The starting design is a 112-residue nanobody directed at eukaryotic 60S ribosomal protein L9.

Target sequence: MIVGVTKGFEYKMRFVYAHFPINVTMANKGTRVEIRNFLGEKIVRVVECDPGVTVTRTVEVKDEIVLVGNDINCVSRTAALIQQICAVKRKDIRKFLDGIYVSAKGNVVKS

Starting nanobody: EVQLVESGGGLVQAGGSLRLSCVASGIIESDTALAWYRQPPGNERDWVATIIRDLPMYADSVKGRFTVSRDNAKNTLYLQMNSLEPEDTATYYCWDNPRNIWGQGTLVTVSS

The predicted pose of the binder on its target:
């Protein structure tokens, strides 16, 4: 048997913020991501995951979520949505580094 | 309740162009992600394009040929399809991502 991933791709994402801790919660068994307190705003930013992708909070790592799915395109697209929903291009806020960013890409290894 | 209705599909020769519309029956918030998917005959639904506010994203297979846009005053999402190929033949669906609501679809047939 070939050692390695039998299925599953994994993207890790880290929260970056200077003053307002970003609050991320998951609903619907990890398929709906709700992002609160981004730059202190009261609006809730919502991302529905692509089919087959689930999001969980890392227990041991603060301010991190993990995306898992069996299709790398679905996983990467969901990660792009999460990152882009925290980007506000209508105003020049690129001076702020606050957001949720991909920190690692890999495979889910099951033995 | 928001409903999405696609239109603009039809028969077109390869190399041709079509513009699809997706009209919402209610207000679409400007900050929401809206998307186009397509389902080729006998196949699964594939992602085509997504727009968040004014930031588009595209599948590699349609980059440079398709343009997604939105007109929030009309609660309408558009897909401009140029340089159409027979492989673009599919039923095209719009998706309101945060509400998880799909339209009924519009058929696009590209003949050689």
């Amino acid at each position: 048997m070939i050692v390695g991933v039998t299925k599953g791709f994994e993207y890790k994402m880290r929260f970056v913020y200077a003053h307002f801790p970003i609050n991320v919660t998951m609903a619907n068994k990890g398929t709906r991501v709700e992002i609160r307190n981004f730059l202190g705003e009261k609006i809730v930013r919502v991302v529905e995951c692509d089919p087959g992708v689930t999001v969980t909070r890392t227990v041991e790592v603060k301010d991190e979520i993990v995306l898992v799915g069996n299709d790398i395109n679905c996983v990467s697209r969901t990660a792009a949505l999460i990152q882009q929903i925290c980007a506000v291009k209508r105003k020049d806020i690129r001076k702020f580094l606050d957001g949720i960013y991909v920190s690692a890409k890999g495979n889910v290894v099951k033995s | 309740e928001v409903q999405l209705v696609e239109s603009g599909g039809g028969l077109v020769q390869a190399g041709g162009s079509l513009r699809l519309s997706c009209v919402a029956s209610g207000i679409i918030e400007s900050d929401t992600a809206l998307a186009w998917y397509r389902q080729p005959p006998g196949n699964e639904r594939d992602w085509v394009a997504t727009i968040i506010r004014d930031l588009p994203m595209y599948a590699d297979s349609v980059k440079g040929r398709f343009t997604v846009s939105r007109d929030n005053a009309k609660n309408t999402l558009y897909l401009q399809m140029n340089s159409l190929e027979p492989e673009d033949t599919a039923t095209y669906y719009c998706w309101d991502n945060p509400r998880n609501i799909w339209g009924q679809g519009t058929l696009v047939t590209v003949s050689s």

Numbering runs sequentially along each chain and follows no antibody scheme. Every structure here, and every gain or loss in binding, is a computed estimate rather than a measurement.

The binder's CDR2 sits on a target helix, with I52 against L81 and Q84, and M57 against Q84. Binder R53 lies against target R90, and framework W47 rests on target R77. CDR3 meets the target's strands: W95, N97 and N100 gather around E48, N97 hydrogen-bonds to its backbone, and P98 touches V46 while its own backbone bonds to R32.

## Mutant 1: W95→Y

Is this binder predicted to be improved by W95→Y?

Result: It appears not; binding worsens. W95 lies against target E48, whereas the mutant cannot be placed with confidence. The smaller ring may cover this spot less well.

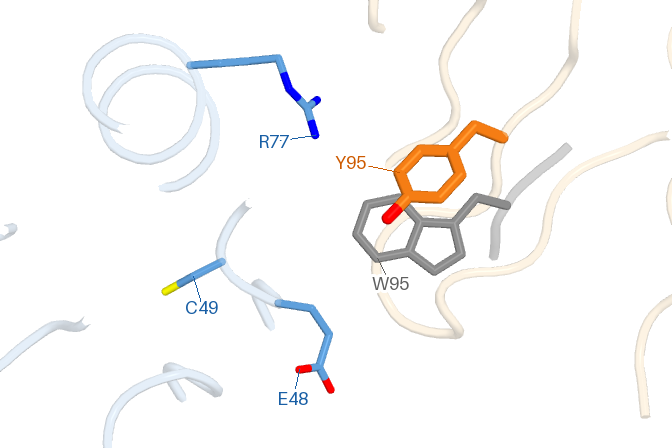
W95→Y near target E48, C49 and R77, with the old side chain gray, the new one orange and target residues blue. These views use one predicted model apiece and draw its polar contacts as dashes; the text follows the consensus of the predictions, so the two can differ.

## Mutant 2: S30→G and R53→L

After S30→G in CDR1 and R53→L in CDR2, does predicted binding go down?

Result: Yes, it goes down. Binder S30 grazes target R90, and R53 puts a like charge beside it. Leucine removes that charge, but the mutant has no reliable pose, and the changes cannot be judged separately.

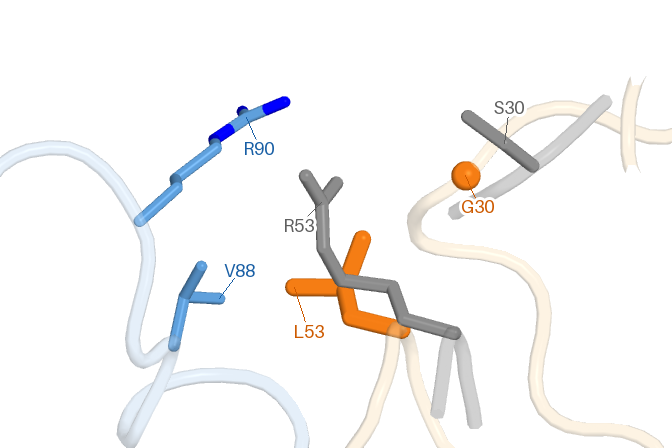
R53→L and S30→G near target V88 and R90.

## Mutant 3: R53→Y

Is predicted binding better after R53→Y, or not?

Result: Much better, and this becomes the running best. In place of arginine's like-charge contact with target R90, tyrosine lies against I85 and V88 and hydrogen-bonds to R45 and the I85 backbone. A neutral ring with a polar tip seems well suited to this partly greasy, positively charged patch.

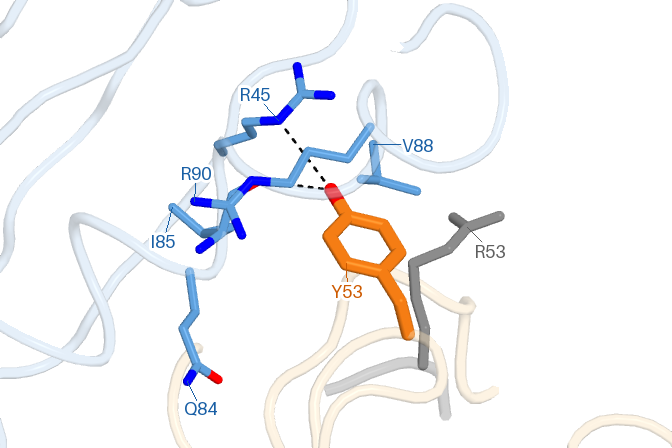
R53→Y among target R45, I85, V88 and R90.

## Mutant 4: Y53→H and L55→K

Do Y53→H and L55→K improve predicted binding?

Result: It appears not; binding worsens. Histidine touches target K89 but gives up tyrosine's bonds and packing, while binder position 55 only skims Q84 with either residue. Binder A33 also loses target L81, and M57 loses Q84. The lost tyrosine is a plausible cause, though lysine may contribute.

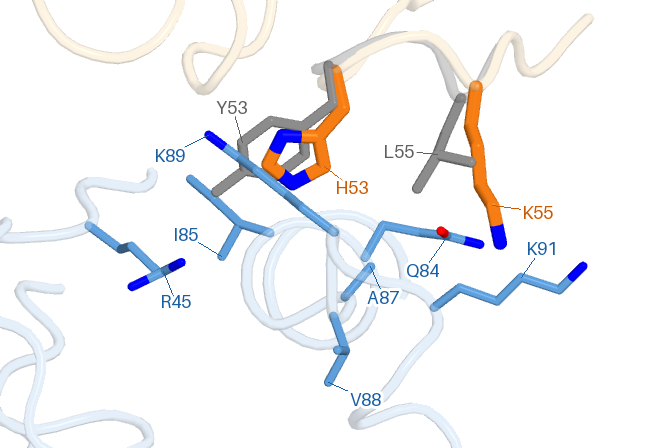
Y53→H and L55→K near target R45, Q84, I85 and K89.

## Mutant 5: I52→V

Does I52→V lower predicted binding?

Result: No, it goes up instead, and the change is kept. Valine holds on to target L81 and Q84 but drops isoleucine's contact with I85, while binder Y53 gains packing against A87. Trimming the side chain may let the neighbouring ring settle more snugly.

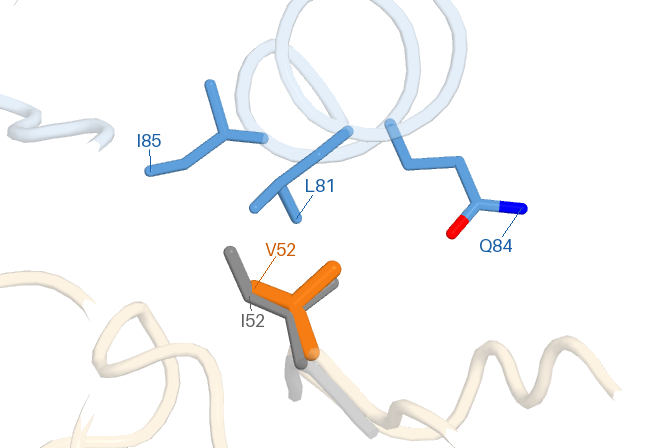
I52→V beside target L81, Q84 and I85.

## Mutant 6: L55→F

Is modelled binding better after L55→F, or not?

Result: Not better; it is far worse. Leucine only brushes target Q84 and A87, whereas phenylalanine presses against both. This added contact does not explain the decline.

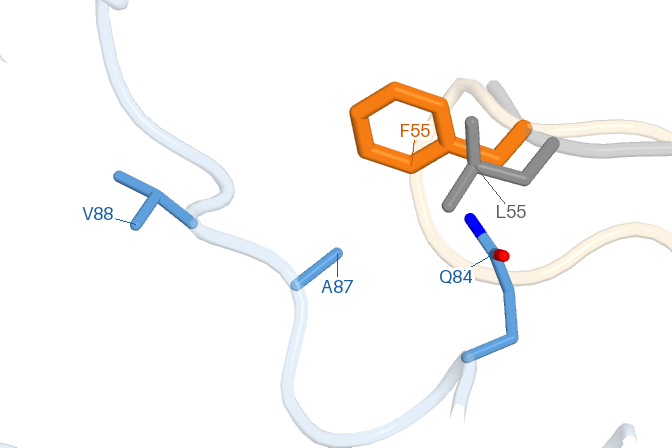
L55→F beside target Q84, A87 and V88.

## Mutant 7: Y53→L and P98→L

Is the binder expected to gain from Y53→L with P98→L?

Result: It appears not; binding worsens greatly, and no dependable pose emerges. Leucine cannot make Y53's side-chain hydrogen bonds, and the other change disturbs the binder residue that meets target R32 and V46. Either could be responsible.

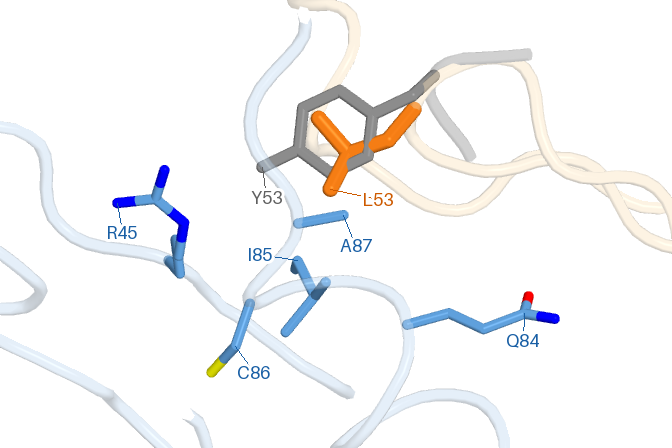
Y53→L laid onto the earlier design's pose, near target R45, I85 and A87.

## Mutant 8: Y53→L and M57→L

After Y53→L and M57→L, does predicted binding fall?

Result: Yes, steeply, and the pose is again uncertain. Besides removing the tyrosine, this swaps a flexible methionine lying along target A80, L81 and Q84 for a branched side chain. The recurrence of Y53→L casts suspicion on it without isolating it.

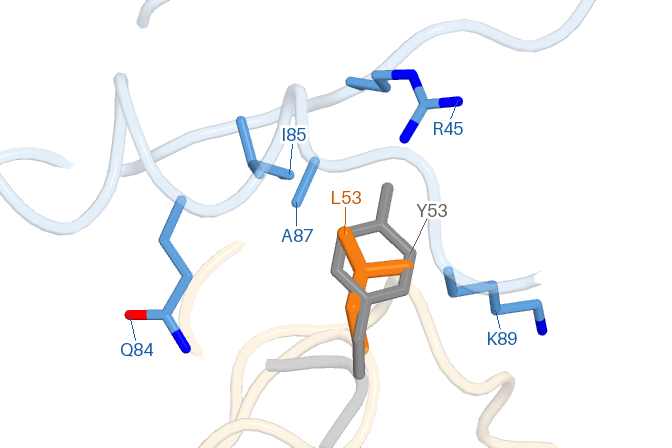
Y53→L near target R45, I85 and A87.

## Mutant 9: V52→A and N97→R

Is predicted binding better after V52→A and N97→R, or not?

Result: It is much worse, with no trustworthy placement. Alanine offers less surface to target L81 and Q84 than valine. Arginine might seem a match for target E48, but it replaces an asparagine that already bonds to that residue's backbone. The blame cannot be divided.

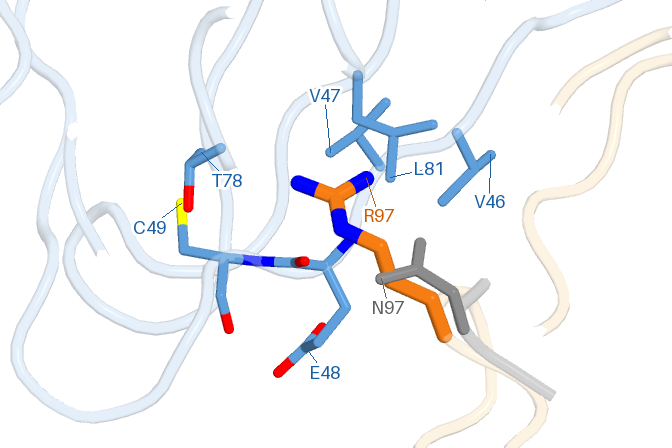
N97→R laid onto the earlier design's pose, near target V46, V47 and E48.

## Mutant 10: D31→N and Y53→F

Do D31→N and Y53→F improve modelled binding?

Result: It appears not; binding drops sharply and the pose is unresolved. Binder D31 only lightly touches target I43, V44, R45 and I85. Phenylalanine keeps Y53's ring without its hydroxyl, which suggests the hydroxyl matters, although losing D31's negative charge could also hurt.

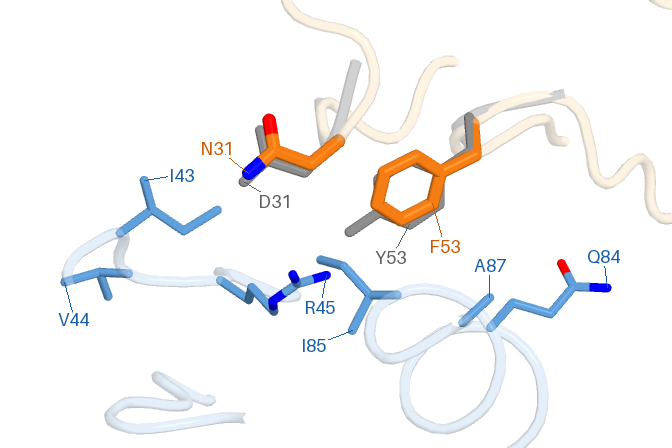
Y53→F and D31→N near target I43, R45, I85 and A87.

## Mutant 11: T50→E

Does T50→E in CDR2 reduce predicted binding?

Result: Yes, by a large margin. Threonine just reaches target L81, and the glutamate mutant has no settled pose. A longer, charged side chain may be hard to bury beside that leucine.

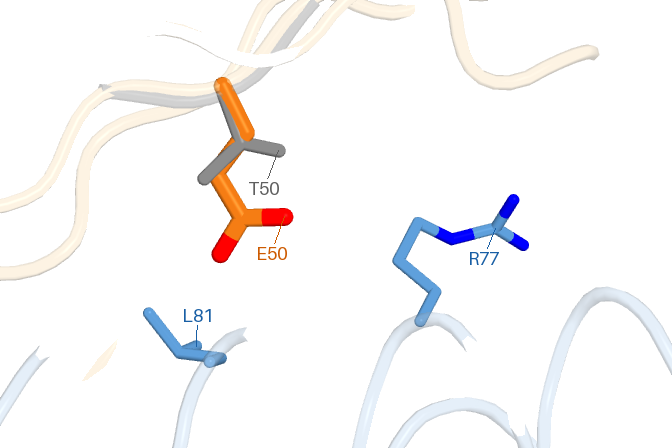
T50→E laid onto the earlier design's pose, near target R77 and L81.

## Mutant 12: D31→E, V52→E and Y53→L

Is predicted binding better after D31→E, V52→E and Y53→L, or not?

Result: Far worse, with no convincing pose. The mutant lengthens a peripheral acid, puts a charge where valine meets target L81, and removes the tyrosine. The last two look costly, but none is tested alone.

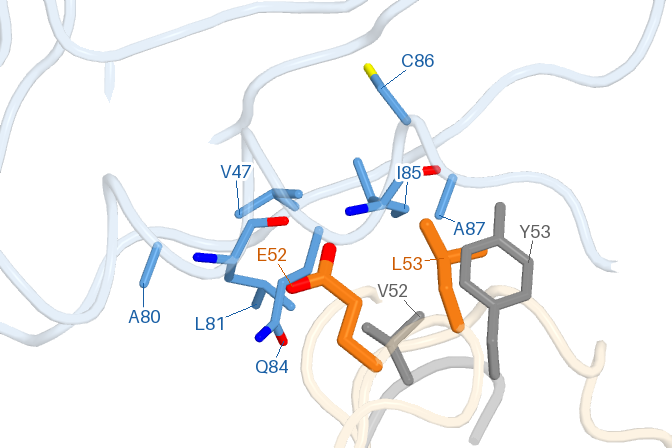
Y53→L and V52→E laid onto the earlier design's pose, near target L81, Q84 and I85.

## Mutant 13: Y53→R

Is the running best predicted to benefit from Y53→R?

Result: It appears not; binding worsens greatly. Arginine bonds to the backbone of target Q84, I85 and A87, but loses the ring's packing and trades a hydrogen bond with R45 for a like-charge encounter. Binder V52 also slips off L81. Backbone bonds alone apparently cannot replace tyrosine.

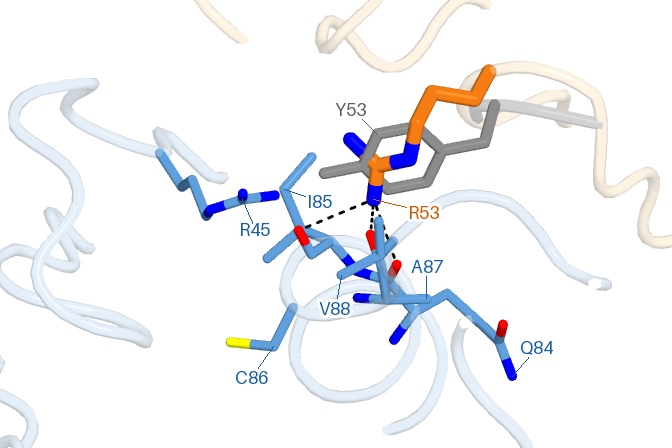
Y53→R among target R45, Q84, I85 and A87.

## Mutant 14: A33→I and L55→R

After A33→I and L55→R, does computed binding go down?

Result: No, it goes up, and both changes join the running best. In CDR1, isoleucine extends alanine's contact with target L81 to include I85, while binder V52 and M57 lose touch with L81. R55 grazes target Q84, A87, K89 and I93. Fuller hydrophobic coverage of the helix may explain the gain, but arginine's share is unknown.

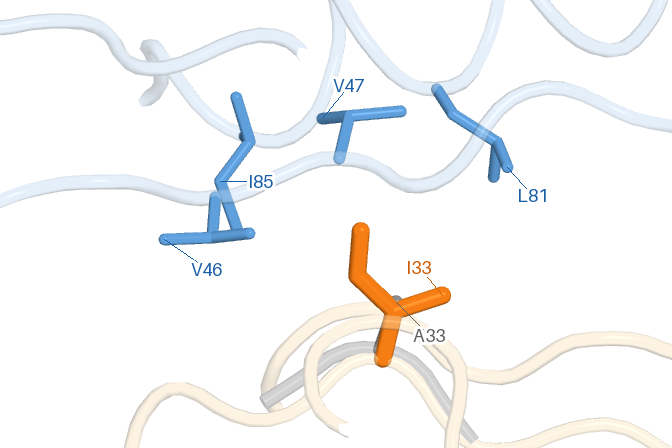
A33→I near target V46, V47, L81 and I85.

## Mutant 15: D54→S, P56→T and P98→R

Is predicted binding better after D54→S, P56→T and P98→R, or not?

Result: Much worse, and the mutant cannot be positioned reliably. Binder D54 and P56 have no lasting target contact, while P98 meets R32 and V46. Replacing prolines may loosen the loops, but the contacts do not identify a cause.

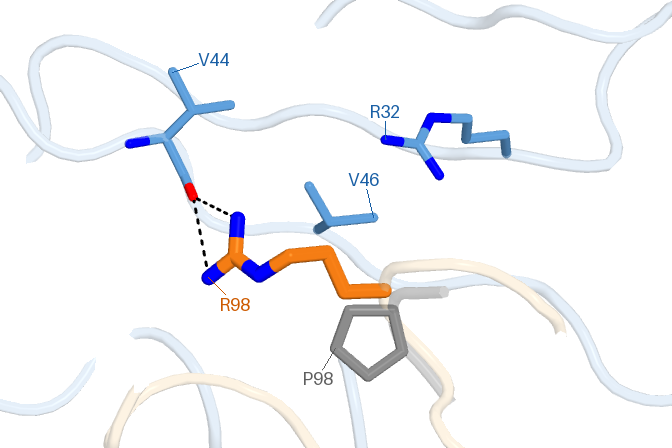
P98→R near target R32, V44 and V46.

## Mutant 16: D31→E, D54→S and P98→R

Do D31→E, D54→S and P98→R improve predicted binding?

Result: It appears so, and all three are carried forward. E31 reaches target I43, where aspartate has no steady contact, and S54 stays clear of the target. R98 preserves proline's contacts with R32 and V46 and adds a hydrogen bond to the V44 backbone. Binder Y37 loses its bond to target D50.

The longer reach at binder positions 31 and 98 may help. Since mutant 15 shares D54→S and P98→R, the contrast points to harm from P56→T, help from D31→E, or both.

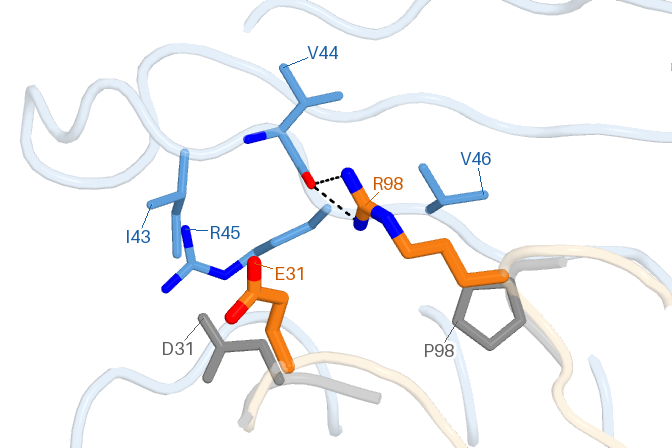
P98→R and D31→E near target I43, V44, R45 and V46.

## Mutant 17: I33→L

Does I33→L lower predicted binding?

Result: Yes, it goes down. Leucine keeps target L81 but misses I85. Binder Y53 also loses its packing and backbone bond at I85, and R55 its bond to the Q84 backbone. New contacts, from binder T50 to Q84 and Y53 to V88, do not compensate. Isoleucine's branching seems to fit this helix better.

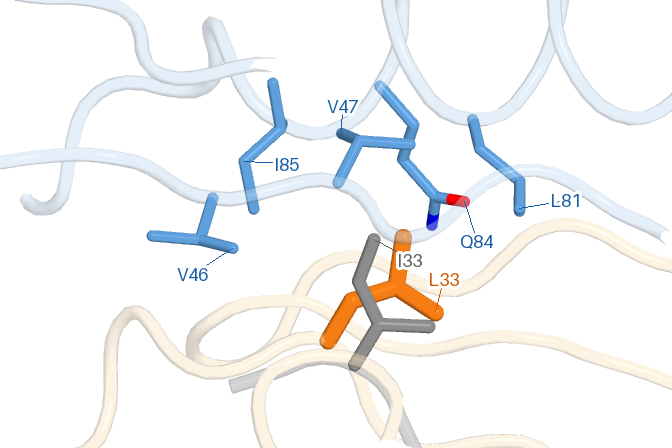
I33→L near target L81, Q84 and I85.

## The overall best

Mutant 16 is the best design, with a confidently modelled interface and far better predicted binding than the start. It carries D31→E, A33→I, I52→V, R53→Y, D54→S, L55→R and P98→R.

Final nanobody: EVQLVESGGGLVQAGGSLRLSCVASGIIESETILAWYRQPPGNERDWVATIVYSRPMYADSVKGRFTVSRDNAKNTLYLQMNSLEPEDTATYYCWDNRRNIWGQGTLVTVSS

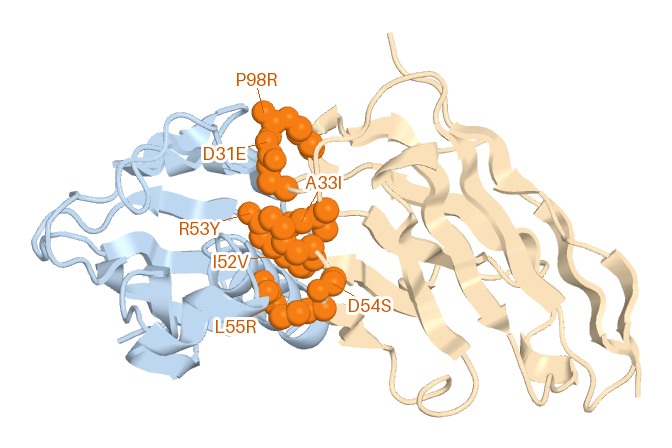
The whole final complex, with the target pale blue, the binder pale orange and side chains that differ from the start as orange spheres.

## What this target wants

The predictions favor hydrophobic side chains of the right shape over target L81, Q84 and I85: isoleucine rather than leucine at binder position 33, and valine rather than isoleucine at 52, alongside M57. Their clearest preference is tyrosine at 53, packing against target I85 and A87 while hydrogen-bonding to R45 and the backbone.

Along the target's strands, they favor keeping binder W95, N97 and N100 around E48, with W47 on the helical R77 nearby. Long polar side chains at binder positions 31, 55 and 98 reach target I43 and the Q84 and V44 backbones, though each is supported only in combination.

The predictions argue against arginine at binder position 53, glutamate at 50, phenylalanine at 55 and tyrosine at 95. More tentatively, they discourage alanine or glutamate at 52 and replacing P56.